Substitutions in a minibinder against a winged helix-turn-helix regulator

The target was a winged helix-turn-helix transcriptional regulator from Actinomycetota.

Target sequence: MTTTTQRRKVAPTASCIEPDRSTPVAEAPDDDTLALMAKALAHPARVRIIRVLDERTTCVTGDVVLELGLAQSTVSEHLRILREAGLIQGEIEGPRTRYCVNATGLAALKAGIVAL

Starting binder sequence: RPLTPAEIDRHLDAIAPILRAGARDDIRDMNNDAGILPGQITPERDREEIEGIVAATLDFVRDLLAAQ

A model of the two together, with the target as the first chain:
């Protein structure tokens, strides 16, 4: 379904945006990248983080992620792991970082799994 | 085009070993961070933790595969 054309993008600062026109099409990643993505997902807290971010239409601050009841230092590590795997993206906005899912990364993950 | 439930199940079966390997590595890292030495945790406890992680992750992957 491609009815996302009337999207009112509430403009976050720059690169952390909602899907703007359609679901990105991505090619399957190589084996090393797929394994990195799978390893990043192999933690319940990181799955929870992605679900929280995926439910939002805009990027969120790390405070929203703290709703998971995790210590701040633990959340920062989980966000780093997810970002290094390409599953989320973050951008500094003033004194804080905002996070959202990386739609291209999720599409690549899906493509890699389907290719198995 | 949407995947059928049968196709989704097949792909979940294909990715599960990779997720299990990742969960095993993650549990090793968590045990190290907590200062838990090998042998202080029973294999059954590690196995239960691995399967819990894998189950939660497979639920997410199922939703990802079902989405357009």

All structures and binding changes described here were computed predictions, not measurements.

1. The first candidate carried H11K/A67E. In the binder's first helix, His11 hydrogen-bonded to the backbone of target Ile113 and touched Val114, while loop residue Ala67 bonded through its backbone to target Lys110. For this variant, predicted binding stayed about the same, and the starting design was kept. Lys11 touched both Ile113 and Val114 and bonded to the latter's backbone, apparently standing in for histidine. Glu67 lost the Lys110 bond and lay near the like-charged target Asp54. Opposing effects may have cancelled.

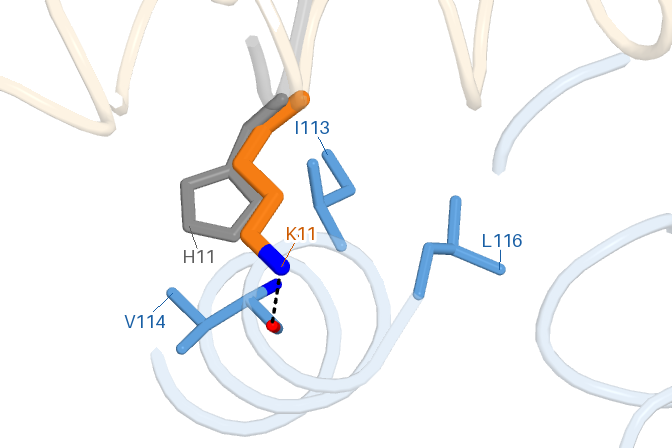
H11K beside target Ile113, Val114 and Leu116, with the old side chain gray, the new one orange and target residues blue. The close-ups each come from a single predicted structure, whose polar contacts are dashed; only those that persist from model to model count as bonds in the text.

2. L64D replaced a second-helix leucine that rested against target Leu109 and Lys110. Introducing it decreased the binder's predicted affinity. Asp64 made only a backbone hydrogen bond to Lys110, suggesting that a short, charged side chain could not replace leucine's nonpolar contact.

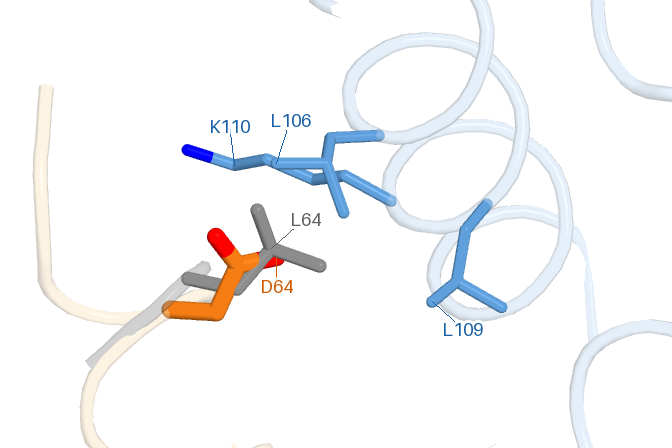
L64D with target Leu106, Leu109 and Lys110.

3. V61W changed a second-helix valine that touched target Ile113. This variant was predicted to engage the target far less strongly than the best design so far. It could not be placed reliably, so its contacts were unknown, but tryptophan was plausibly too large for the space.

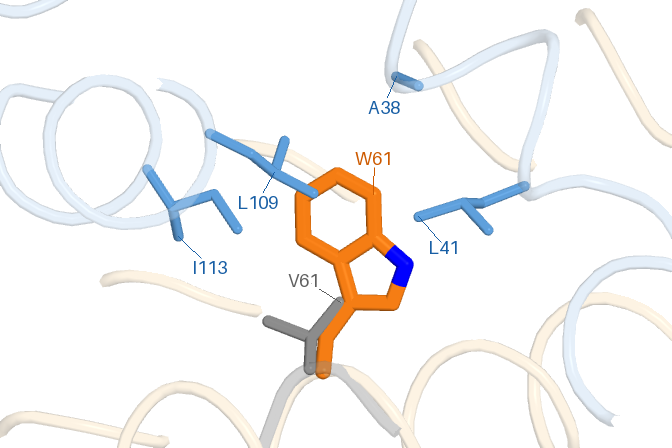
V61W with target Ala38, Leu41, Leu109 and Ile113.

4. F60Q exchanged a second-helix ring that lay against target Leu41, Val47, Ile50 and Arg51. Modelled binding after F60Q was worse than that of the best design so far. Gln60 touched Val47 and hydrogen-bonded to Arg51 but gave up Leu41 and Ile50, and binder Ile53, Thr57 and Val61 also lost contacts. A polar bond apparently could not compensate for the ring's broad hydrophobic surface.

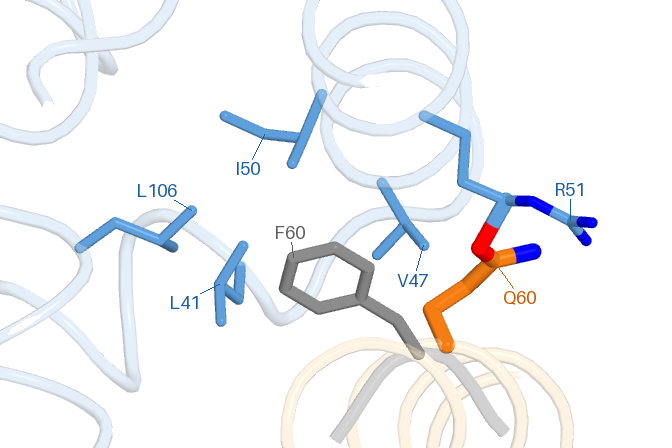
F60Q with target Leu41, Val47, Ile50 and Arg51.

5. H11V returned to the binder histidine that met target Ile113 and Val114. For this variant, predicted binding deteriorated sharply. No dependable bound arrangement emerged. Since lysine had been tolerated, the position may need length or hydrogen-bonding ability, both of which valine lacks.

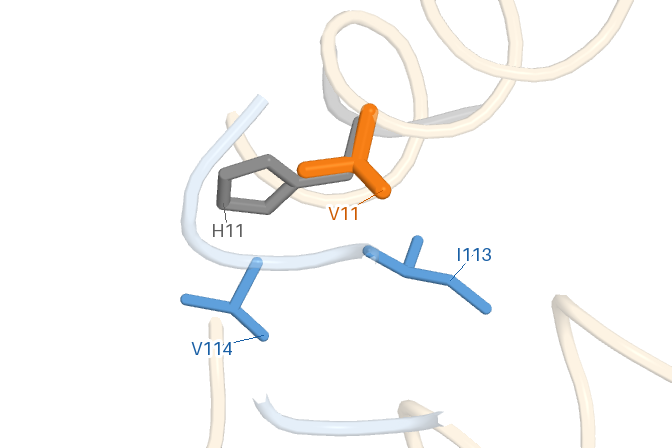
H11V beside target Ile113 and Val114.

6. T57V altered a second-helix threonine that touched target Leu41 and Val47 and hydrogen-bonded to the Leu41 backbone. Introducing it left predicted affinity essentially unchanged, and it was not retained. Val57 lost the bond but still touched both residues, suggesting that shape mattered more here than the hydroxyl.

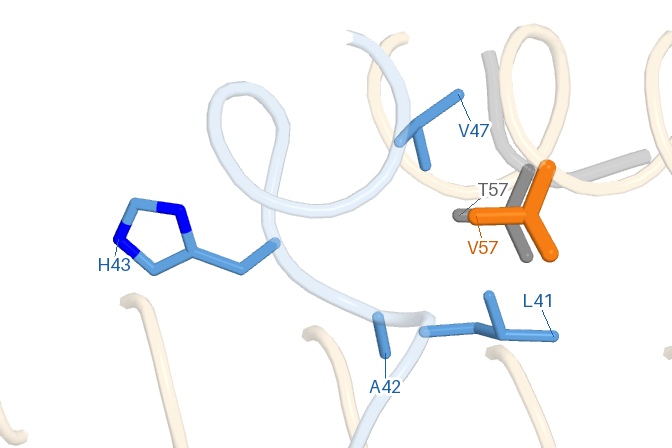
T57V with target Leu41, Ala42, His43 and Val47.

7. M30I replaced a first-helix methionine that only grazed target His43. The variant was predicted to engage the target more strongly than the best design so far, and M30I was carried forward. Ile30 settled against His43, while binder Asp26 switched its salt bridge from target Arg46 to Lys39. The stiffer, branched side chain probably gave the histidine ring a firmer surface to lean on.

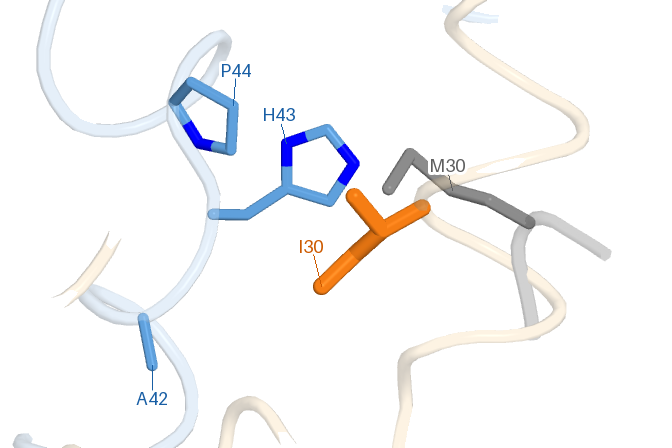
M30I with target Ala42, His43 and Pro44, the old binder overlaid on the new pose.

8. F60N substituted the binder's Phe60, which now contacted target Leu41, Ile50 and Arg51. Computed binding after F60N was far worse than that of the best design so far. The candidate's position on the target was uncertain. As with glutamine, lost hydrophobic contact was the likely cause, perhaps aggravated by asparagine's shorter reach.

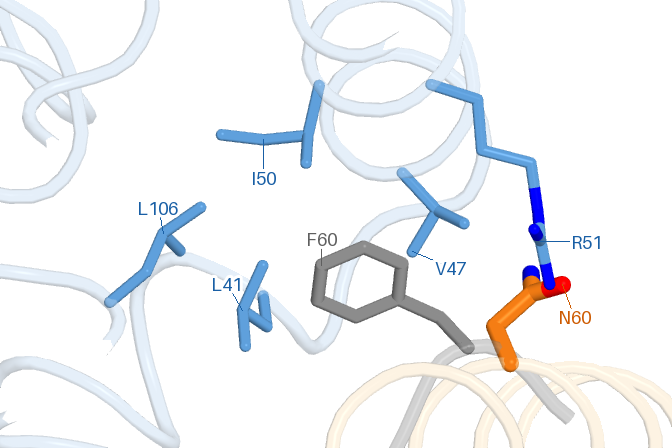
F60N overlaid on the earlier design's pose, with target Leu41, Val47, Ile50 and Arg51.

9. D26N changed the first-helix aspartate that formed a salt bridge with target Lys39. For this variant, predicted binding improved, and D26N joined M30I. Asn26 lay against Lys39 and hydrogen-bonded to the backbones of Lys39 and Ala42. Binder Ile30 also reached target Pro44, although binder His11 lost its bond to target Ile113. Unlike a carboxylate, an amide can donate hydrogen bonds to backbone carbonyls, which probably suited this spot at the end of a target helix.

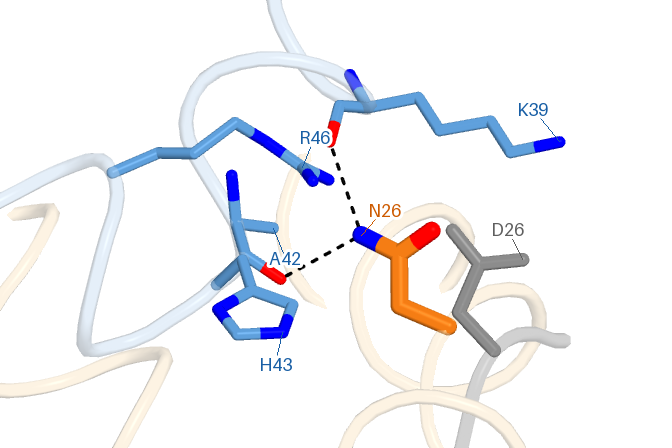
D26N with target Lys39, Ala42, His43 and Arg46.

10. D9E lengthened a first-helix aspartate that had no consistent contact with the target. Introducing it left expected affinity about the same, so Asp9 stayed. Glu9 found no lasting partner either, as might be expected of a conservative substitution outside the interface.

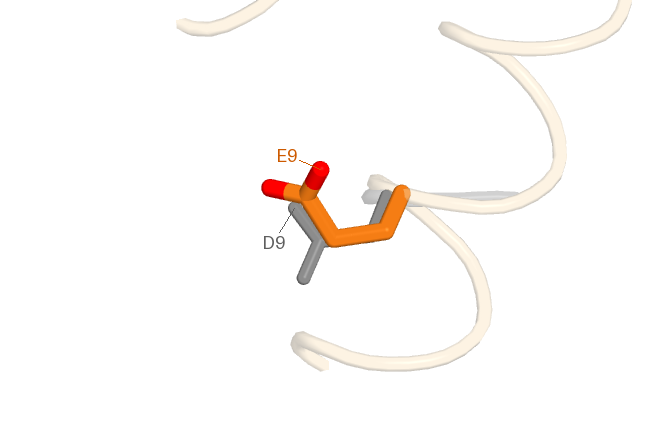
D9E, with no target residue near enough to be drawn.

11. A23L enlarged a first-helix alanine that lightly brushed target Ala42. This variant was modelled as engaging the target less strongly than the best design so far. Leu23 pressed against Ala42, but binder Ile53 lost that same residue, Ile15 lost target Leu34, and Thr57 lost its bond to target Leu41. The added bulk may have nudged both binder helices out of position.

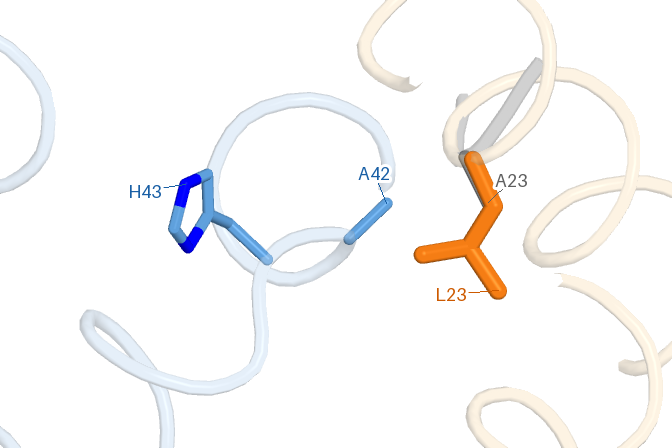
A23L beside target Ala42 and His43.

12. A14Y replaced a first-helix alanine that touched target Leu116. Predicted binding after A14Y was on par with that of the best design so far, which was kept. Tyr14 still touched Leu116, and binder His11 regained its bond to target Ile113. There seemed to be room for the ring but little more for it to grip.

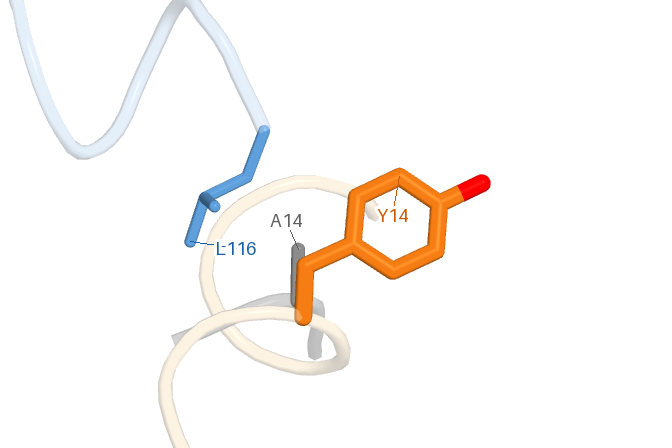
A14Y beside target Leu116.

13. D59E/F60D changed neighbors in the second helix. Asp59 bonded through its backbone to target Arg51, and Phe60 touched target Leu41, Ile50 and Arg51. For this variant, computed binding deteriorated. Glu59 had no stable contact, while Asp60 formed only a salt bridge with Arg51. Loss of the ring would fit the earlier results, with the salt bridge perhaps softening the cost, but neither substitution was tested alone.

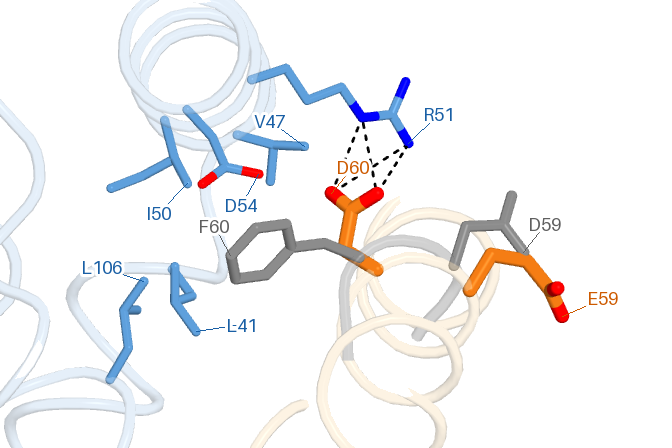
D59E/F60D with target Leu41, Val47, Ile50, Arg51 and Asp54.

14. I53A/A56T altered second-helix residues Ile53, which contacted target Ala42, His43 and Pro44, and Ala56, which scarcely reached target Val47. Introducing the pair increased predicted affinity, and both were carried forward. Ala53 touched only Pro44, Thr56 rested on Val47, and binder Asn26 traded its packing against target Lys39 for a hydrogen bond to Arg46. Less bulk at one position and more at the other may have seated the helix better, though their contributions could not be separated.

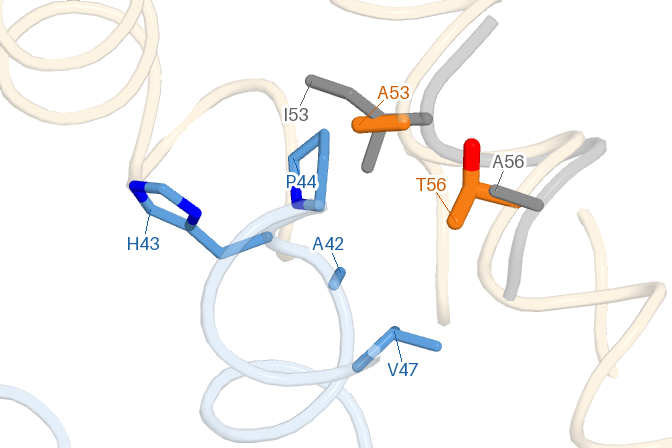
I53A/A56T with target Ala42, His43, Pro44 and Val47.

15. I30T replaced the first-helix isoleucine lying against target His43 and Pro44. The variant was predicted to engage the target less strongly than the best design so far. Thr30 held neither contact, and binder Asp33 lost its hydrogen bonds to target His43 and His78, although binder Asp29 gained a salt bridge with target Lys39. Branching alone seemed insufficient without isoleucine's larger nonpolar surface.

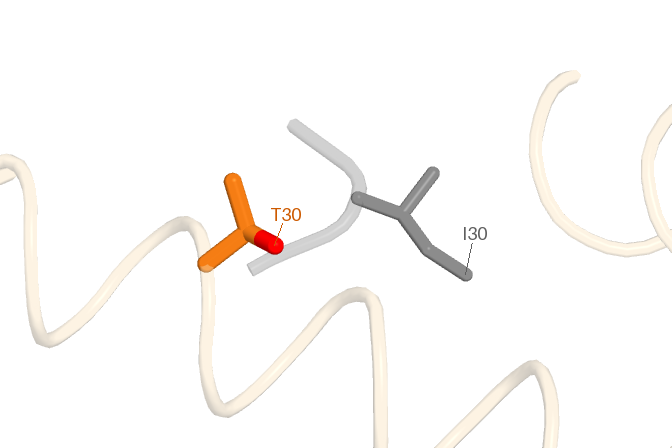
I30T, with the old binder overlaid on the new pose and no target residue near enough to be drawn.

16. A53L enlarged the second-helix alanine that touched target Pro44. Modelled binding after A53L was worse than that of the best design so far. Leu53 added contacts with target Ala42 and His43, but binder Asn26 lost its bond to target Arg46, and Asp33 lost its packing against His43 and its bond to target His78. With Thr56 unchanged, this suggested that a small residue at position 53 let the nearby polar contacts form.

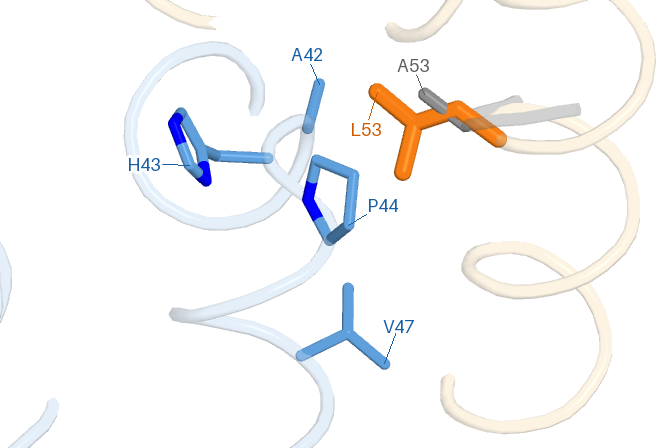
A53L with target Ala42, His43, Pro44 and Val47.

The best design overall was candidate 14, carrying D26N/M30I/I53A/A56T. It was predicted to bind far better than the starting design, and its interface was modelled with confidence.

Final binder sequence: RPLTPAEIDRHLDAIAPILRAGARDNIRDINNDAGILPGQITPERDREEIEGAVATTLDFVRDLLAAQ

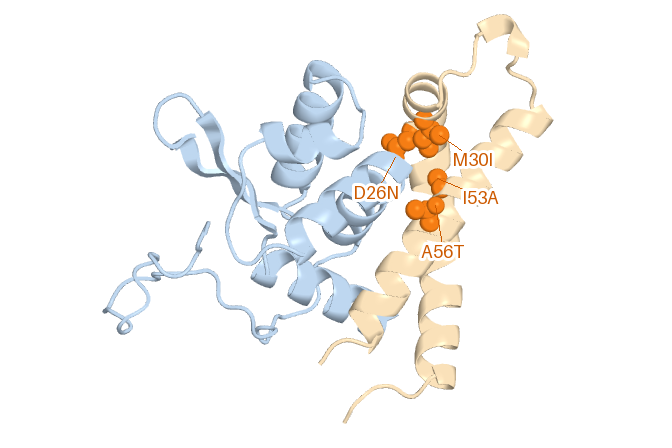
The whole final complex, with the target pale blue, the binder pale orange and side chains that differ from the start as orange spheres.

Against this target, the predictions favored a hydrophobic face on the binder's second helix: aromatic Phe60 against target Leu41, Val47, Ile50 and Arg51, compact Val61 against Ile113, and Leu64 against Leu109 and Lys110. Around the target's Ala42 and His43 loop, they favored an amide at binder position 26 to bond with the backbone, a branched hydrophobic residue at 30, and a small residue at 53 paired with threonine at 56. In that arrangement, binder Asp33 bonded to target His43 and His78. Binder position 11 accepted histidine or lysine, while 9, 14 and 57 tolerated the substitutions tried.

The predictions disfavored polar replacements at binder positions 30, 60 and 64, valine at 11, and added bulk at 23, 53 or 61. At 23 and 53, a larger side chain gained contact locally while other parts of the binder lost theirs.